Substitutions in a minibinder directed at a Sphingomonas DUF2958 protein

The starting design is a 65-residue helical minibinder that lays its second and third helices, and the loop joining them, against a DUF2958 domain-containing protein from Sphingomonas. All structures and outcomes described here are computed predictions, and none is a laboratory measurement.

Target sequence: MTLDLPTAILGALLENGEKTLAGIAHDPMPVVKLHCPDTGGIWLLAELDPRDPDRAFGLCDPLPGAPRVCTVSLAELGKFRGPLGLAIERDLLFQADRTLRAYGEGALAAGRIIA

Starting design: MEIKDMSLKELKEYLKELKKKYPKSKKEVDSGLSMLKMIGDDAFDDNFKKKFEEYYVIRIIEKDK

Predicted complex (target, then binder):
């Protein structure tokens, strides 16, 4: 299983998404960092859409050099293989130290995600 | 037509043509198509297209030489 998110991570992502759906103001930290060893791509995900829990929201740079806020399918992330055949992996050492917004501001300044 | 001028749909079709022309790069083409499906229209801009050309298109062509 190449994209294997623990129940606790999925729950935290859903909780954030439920706040957004309910219109509750919040400024979430990213819950999980994913990376692609082949391309160098990075995803910092903060929410799942409770109406479509395959859709994750975060800061994404699938081919380093153009970070942006977007949504992405967890199923598509799990299926993806880089040109050298490597899967997208969860960064087991990642602990967010700032909000998703702050990571986004840093990424804009640097031209890539720094996490 | 240059990659910078292509829509997402046009770039997917271009990769399918590259798959026919460069059979040794089938795996790389399939990965590129998967990348385009994963990112969708929201992330499809000029910067992404430039990086996509560098990471995928050039690799596809050079591998089959």
């Amino acid at each position: 299983m190449t994209l294997d998110l623990p129940t606790a991570i999925l729950g935290a992502l859903l909780e954030n998404g439920e706040k957004t759906l309910a219109g509750i103001a919040h400024d979430p930290m990213p819950v999980v960092k994913l990376h692609c060893p082949d391309t160098g791509g990075i995803w910092l995900l903060a929410e799942l859409d409770p109406r479509d829990p395959d859709r994750a929201f975060g800061l994404c740079d699938p081919l380093p050099g153009a970070p942006r806020v977007c949504t992405v399918s967890l199923a598509e992330l799990g299926k993806f293989r880089g040109p050298l055949g490597l899967a997208i992996e969860r960064d087991l050492l990642f602990q967010a130290d700032r909000t998703l917004r702050a990571y986004g501001e840093g990424a804009l300044a640097a031209g890539r995600i720094i996490a | 037509m240059e990659i910078k001028d292509m829509s997402l749909k046009e770039l997917k079709e271009y990769l399918k043509e590259l798959k026919k022309k460069y059979p040794k790069s089938k795996k790389e083409v399939d990965s590129g198509l998967s990348m385009l499906k994963m990112i969708g229209d929201d992330a499809f801009d000029d910067n992404f297209k430039k990086k996509f050309e560098e990471y995928y298109v050039i690799r596809i062509i050079e591998k089959d030489k």

On binder helix 2, Met35 and Met38 cover a hydrophobic patch formed by target Trp43, Pro62, Leu63, Leu77 and Phe80, while Lys37 pairs with target Glu76. Asp45, in the binder loop, forms a salt bridge with target Arg68. From helix 3, Phe48, Lys51, Phe52, Tyr55 and Tyr56 gather around Leu63 on a target loop. Each candidate is made from, and compared with, the current lead, initially the starting design. All substitutions are in the binder.

(1) With p.Lys27Tyr + p.Tyr55Lys, predicted affinity falls sharply, and the starting design remains the lead. Binder Lys27 only grazes the target around Pro83, whereas Tyr55 rests against target Leu63. The candidate cannot be placed reliably, so its new contacts are unknown. Replacing an aromatic ring with a charged chain beside a leucine is the likelier cause, although the two changes are not separated.

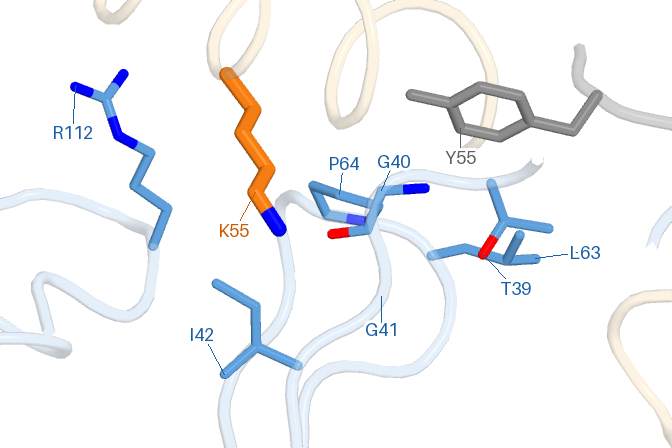
The p.Tyr55Lys substitution, overlaid on the earlier pose near target Thr39, Leu63 and Pro64, with the old side chain gray, the new one orange and target residues blue. Each close-up shows one of several predicted models, with close polar atoms joined by dashes; the text counts only contacts that most of the models share.

(2) The pair p.Met38Glu + p.Tyr56Arg is predicted to impair binding severely and is dropped. Binder Met38 touches target Trp43, Glu76, Leu77 and Phe80, and Tyr56 touches target Leu63 and Pro83. No dependable complex emerges once both are charged. Glutamate at 38 would probably be costly to bury and repelled by target Glu76.

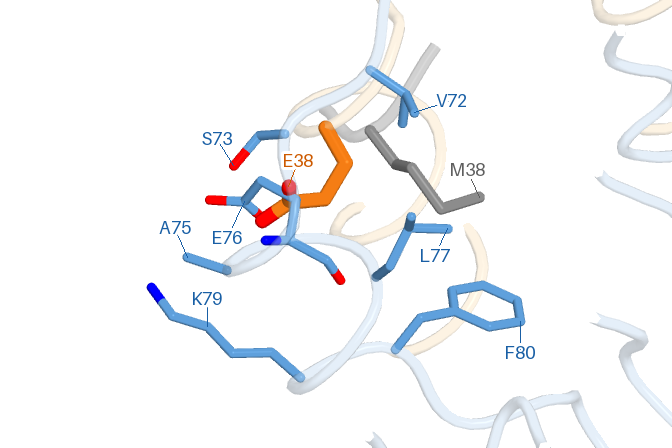
The p.Met38Glu substitution, overlaid on the earlier pose beside target Glu76, Leu77 and Phe80.

(3) Predicted binding is stronger with p.Asn47Leu + p.Asp64Asn, and this candidate becomes the lead. Binder Leu47 meets target Ala66 as the asparagine did, and a nonpolar side chain may suit that methyl group better. Binder position 64 has no lasting contact in either form. Elsewhere, binder Tyr55 gains a hydrogen bond to the backbone of target Thr39, and Arg59 lets go of target Pro83. Neither substitution can be credited alone.

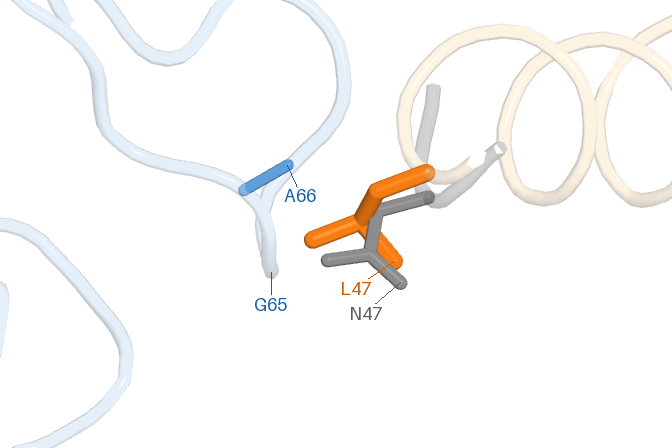
The p.Asn47Leu substitution next to target Gly65 and Ala66.

(4) The combination p.Lys27His + p.Met38Ile is predicted to boost binding, and both substitutions are carried forward. Binder His27 gives up the lysine's faint contact with target Pro83 and Gly85. Ile38 retains target Glu76, Leu77 and Phe80 but no longer reaches Trp43. A less flexible hydrophobic side chain may cost less to fix in place, but the contacts themselves do not explain the gain.

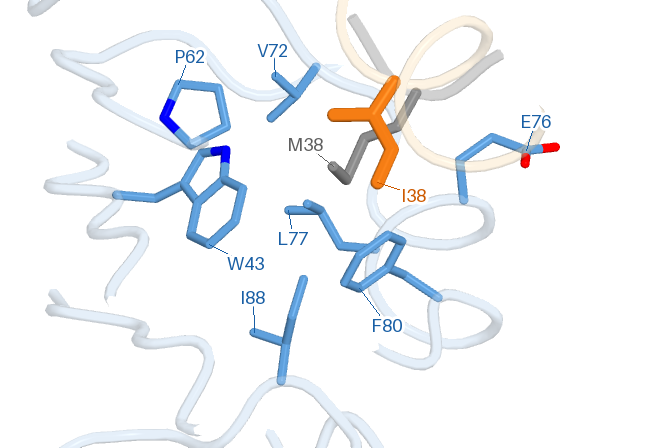
The p.Met38Ile substitution among target Trp43, Glu76, Leu77 and Phe80.

(5) Predicted affinity falls steeply for p.Ile38Val + p.Phe52Asn, which is not kept. In the lead, binder Ile38 lies against target Leu77 and Phe80, and Phe52 against target Leu63. The candidate's position on the target is uncertain. Valine is one carbon smaller and asparagine is both small and polar, so the pair plausibly thins two hydrophobic contacts at once.

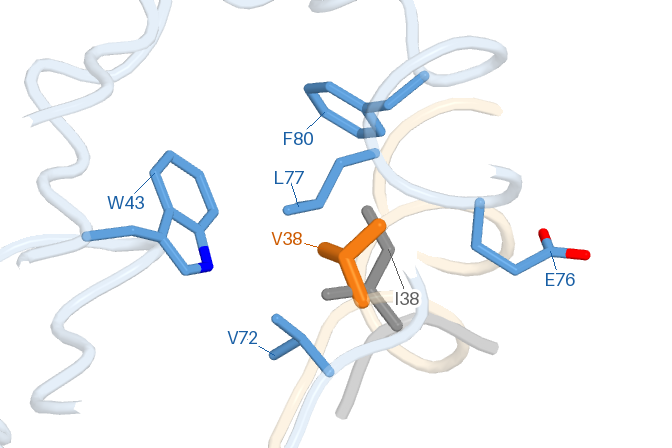
The p.Ile38Val substitution facing target Glu76, Leu77 and Phe80.

(6) For p.Ile38Leu + p.Ala43Glu, predicted binding is essentially unchanged, and the current lead stands. Binder Leu38 keeps the isoleucine's partners and adds target Val72. Glu43 preserves a backbone hydrogen bond to target Arg68 and trades its packing there for contact with target Cys70 and a hydrogen bond to the Thr71 backbone. Binder Ile39, meanwhile, loses target Pro62. Leucine appears acceptable at 38, and the added contacts bring no net predicted benefit.

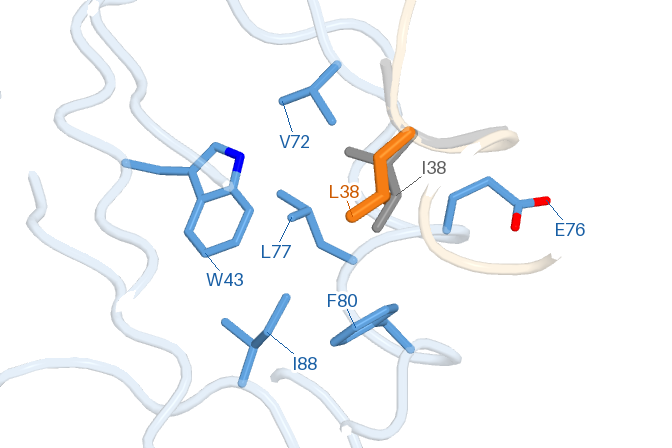
The p.Ile38Leu substitution with target Val72, Glu76, Leu77 and Phe80.

(7) The set p.Leu8Tyr + p.Ser31Ala + p.Phe48Tyr is predicted to improve binding and supplies the new lead. Binder position 8 stays out of the interface. Ala31 loses the serine's hydrogen bond to the backbone of target Arg81 but still sits against Gly82 and Pro83. Where binder Phe48 touched only target Leu63, Tyr48 also reaches Pro62, Ala66 and Arg68 and hydrogen-bonds to the Ala66 backbone, presumably through its hydroxyl. Binder Tyr55 gains a hydrogen bond to the backbone of target Pro64, and Ile39 replaces Met35 against target Leu63. Tyr48 is the most evident explanation, though it is not tested alone.

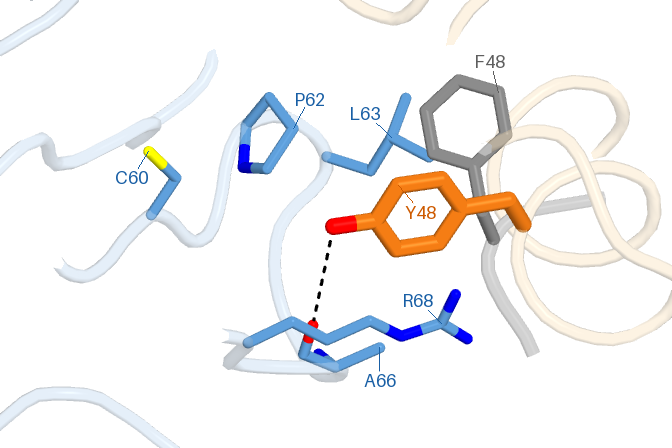
The p.Phe48Tyr substitution beside target Pro62, Leu63, Ala66 and Arg68.

(8) Predicted binding is much weaker with p.Glu28Tyr + p.Ala31Lys + p.Ile38Met, and the candidate is set aside. Binder Glu28 and Ala31 both adjoin target Pro83, and Ile38 occupies the hydrophobic patch. No credible arrangement is found for the new side chains. Since the starting design accommodates methionine at 38, crowding of the target loop by tyrosine or lysine seems the more probable fault.

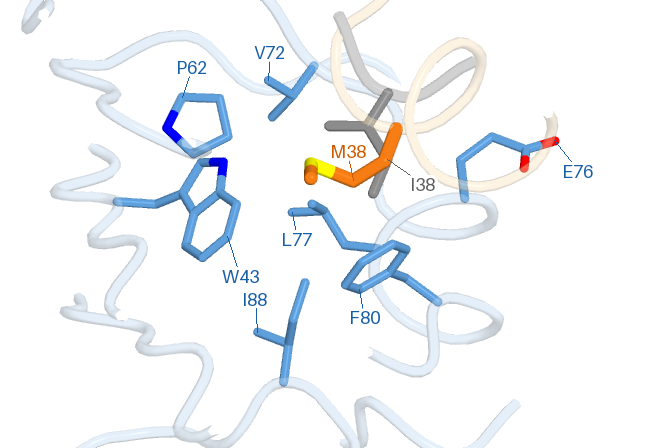
The p.Ile38Met substitution near target Trp43, Glu76, Leu77 and Phe80.

(9) The pair p.Met35Ala + p.Ile39Ser is predicted to diminish binding greatly, leaving the lead in place. Binder Met35 spans target Trp43, Pro62 and Phe80, while Ile39 covers target Pro62 and Leu63. These side chains lie one helical turn apart, and shortening both probably hollows out the middle of the interface, consistent with the lack of a well-defined complex.

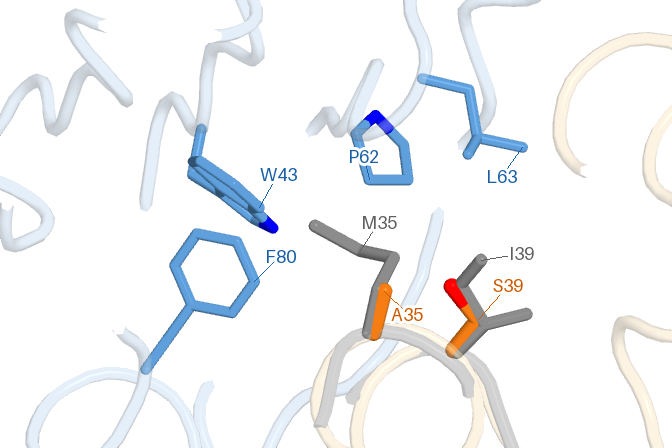
The p.Met35Ala + p.Ile39Ser substitutions, overlaid on the earlier pose against target Trp43, Pro62, Leu63 and Phe80.

(10) With p.Ala31Pro + p.Ser34Val + p.Lys51Leu, predicted affinity falls markedly, and none of the three is retained. In the lead, binder Ala31 meets target Gly82 and Pro83, Ser34 meets target Phe80, and Lys51 runs along target Leu63 and Gly65. The candidate does not dock convincingly. Proline lacks a backbone amide hydrogen and may distort helix 2, though the branched side chains at 34 and 51 could also fit poorly.

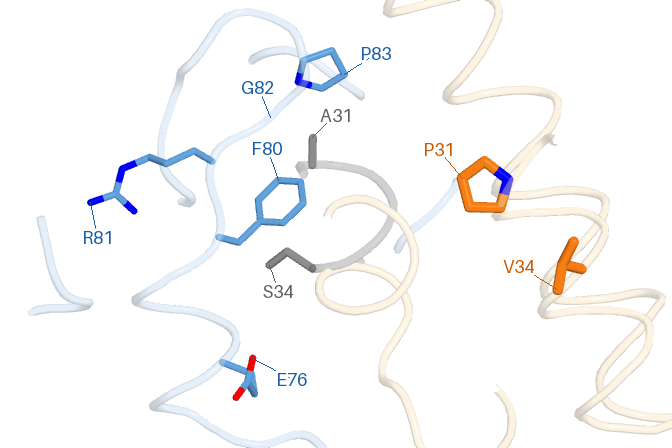
The p.Ala31Pro + p.Ser34Val substitutions, overlaid on the earlier pose by target Phe80, Gly82 and Pro83.

(11) The set p.Asp45Glu + p.Tyr48Phe + p.Lys51Arg is predicted to impair binding heavily and is discarded. Each change is conservative, yet together they leave the placement unresolved. Phenylalanine removes the hydroxyl that likely bonds to target Ala66, glutamate lengthens the partner of target Arg68, and arginine adds bulk beside target Gly65. Earlier leads dock with Phe48, so the missing hydroxyl is unlikely to be the whole explanation.

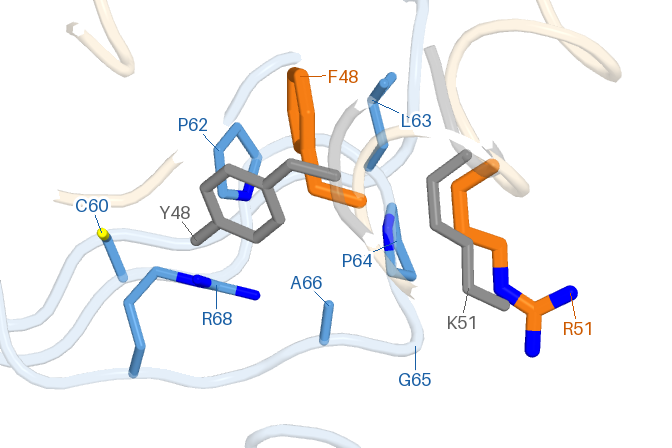
The p.Tyr48Phe + p.Lys51Arg substitutions along target Leu63, Gly65, Ala66 and Arg68.

(12) Predicted binding is far weaker for p.Ala31Asp + p.Ile38Thr + p.Asp45Gly, so the lead is unchanged. The candidate yields no trustworthy contacts, and each substitution offers a possible cause. Aspartate puts a charge against target Gly82 and Pro83, threonine brings a hydroxyl toward target Leu77 and Phe80, and glycine cannot form the salt bridge with target Arg68.

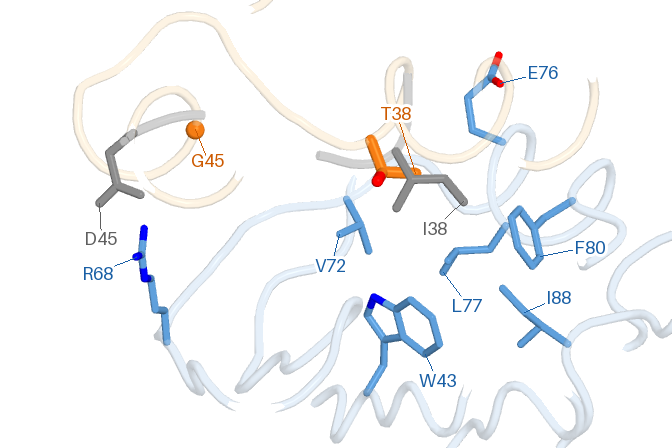
The p.Ile38Thr + p.Asp45Gly substitutions, overlaid on the earlier pose with target Arg68, Leu77 and Phe80.

(13) Predicted affinity falls a long way with p.Ala31Asp + p.Ile38Leu, which is not adopted. The pose is again indeterminate. Leucine at 38 is tolerated in candidate 6, albeit in a different background, so suspicion rests on binder Asp31. The close approach to target Gly82 and Pro83, which accepts serine or alanine, probably leaves a carboxylate too little room and water.

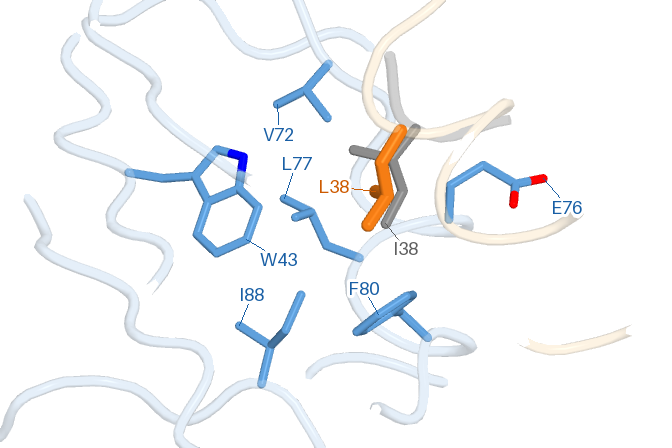
The p.Ile38Leu substitution opposite target Trp43, Glu76, Leu77 and Phe80.

(14) The pair p.Lys37Ala + p.Ala43Gly is predicted to diminish binding substantially and is not carried forward. Binder Ala37 still touches target Glu76, but without a complementary charge. Gly43 makes a backbone hydrogen bond to target Arg68, which the alanine only brushed. Binder Tyr55 loses its hydrogen bond to target Pro64 while Lys51 gains one, and Tyr56 leaves target Leu63. Lost charge or a looser loop may contribute, but these mixed shifts do not account for so large an effect.

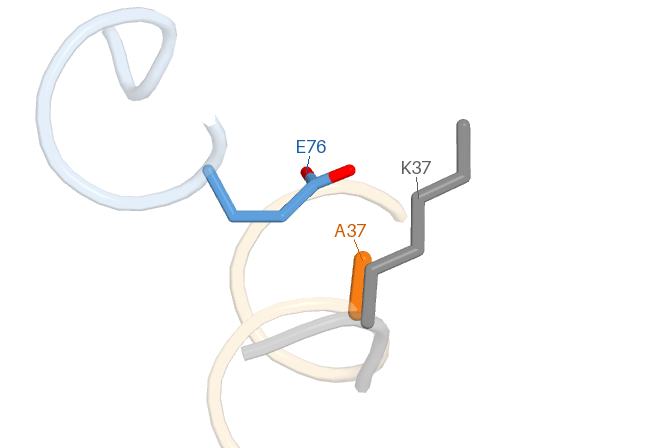
The p.Lys37Ala substitution beside target Glu76.

(15) With p.Lys51Phe + p.Tyr56Met, predicted binding is considerably weaker, and the current lead is kept. Binder Phe51 holds target Leu63 and exchanges Gly65 for Thr39. Met56 maintains none of the tyrosine's contacts with target Thr39, Leu63 and Pro83. Binder Glu28, Leu47 and Tyr48 each lose a contact, and Lys37 comes close to the like-charged target Lys79. The pattern suggests a shifted interface in which the new ring fails to compensate for the lost one.

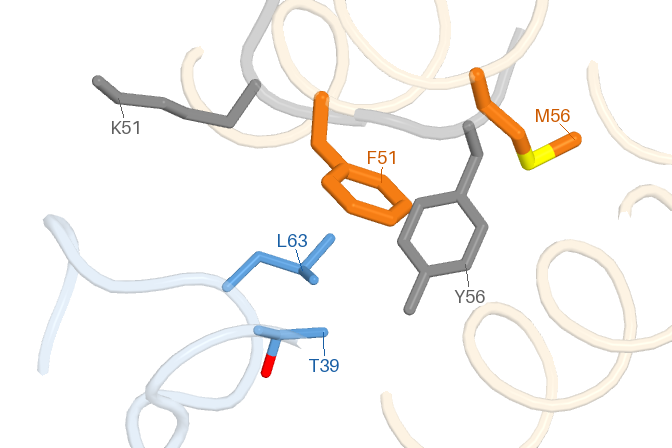
The p.Lys51Phe + p.Tyr56Met substitutions by target Thr39 and Leu63, with the old binder superposed on the new pose.

(16) The combination p.Phe52Val + p.Tyr55Met is predicted to impair binding strongly and is rejected. Both original binder rings flank target Leu63, and Tyr55 also hydrogen-bonds to the backbone of target Pro64. The replacements are hydrophobic, yet no settled binding mode results. Ring shape, size or the tyrosine hydroxyl therefore seems to matter beyond nonpolar character alone.

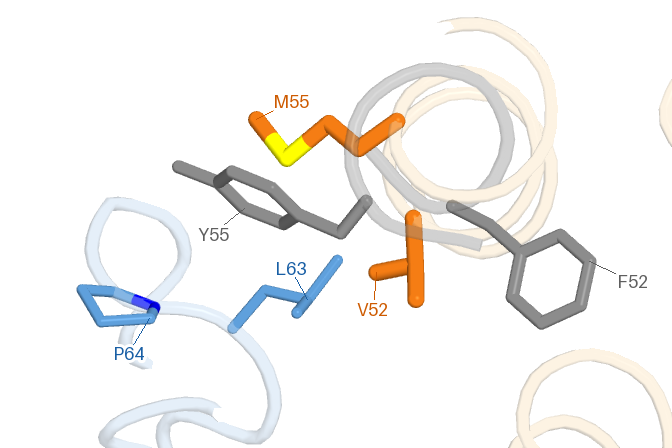
The p.Phe52Val + p.Tyr55Met substitutions near target Leu63 and Pro64.

The best design overall is candidate 7, which carries p.Leu8Tyr + p.Lys27His + p.Ser31Ala + p.Met38Ile + p.Asn47Leu + p.Phe48Tyr + p.Asp64Asn. Its interface is modelled with confidence, and its predicted binding is much stronger than that of the starting design.

Final design: MEIKDMSYKELKEYLKELKKKYPKSKHEVDAGLSMLKIIGDDAFDDLYKKKFEEYYVIRIIEKNK

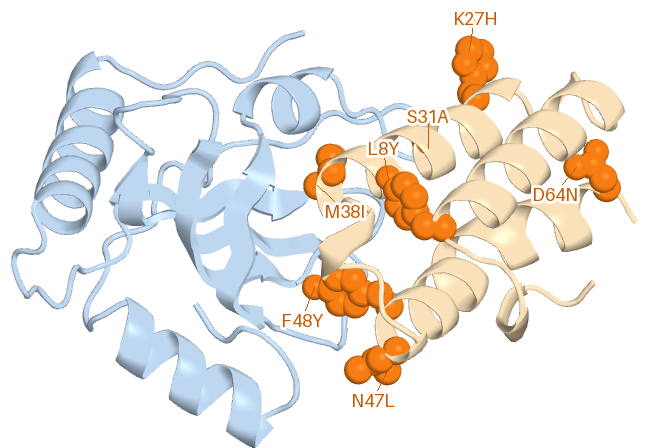
The whole final complex, with the target pale blue, the binder pale orange and side chains that differ from the start as orange spheres.

Although every substitution is assessed alongside others, the predictions consistently favor covering two neighboring hydrophobic features. The target patch around Trp43, Pro62, Leu77 and Phe80 suits sizeable aliphatic binder residues: Met35, Ile39, and isoleucine or leucine at 38. Target Leu63 suits an aromatic collar at binder positions 48, 52, 55 and 56, with tyrosines at 48 and 55 bonding to the target loop's backbone.

At the margins, the predictions favor a small residue at binder position 31 against target Gly82 and Pro83, Leu47 beside target Ala66, and retention of Lys37, Asp45 and Lys51 opposite target Glu76, Arg68 and Gly65, respectively. They disfavor charged or undersized side chains on the hydrophobic patch, removal of the rings around target Leu63, and charge, bulk or proline at binder position 31.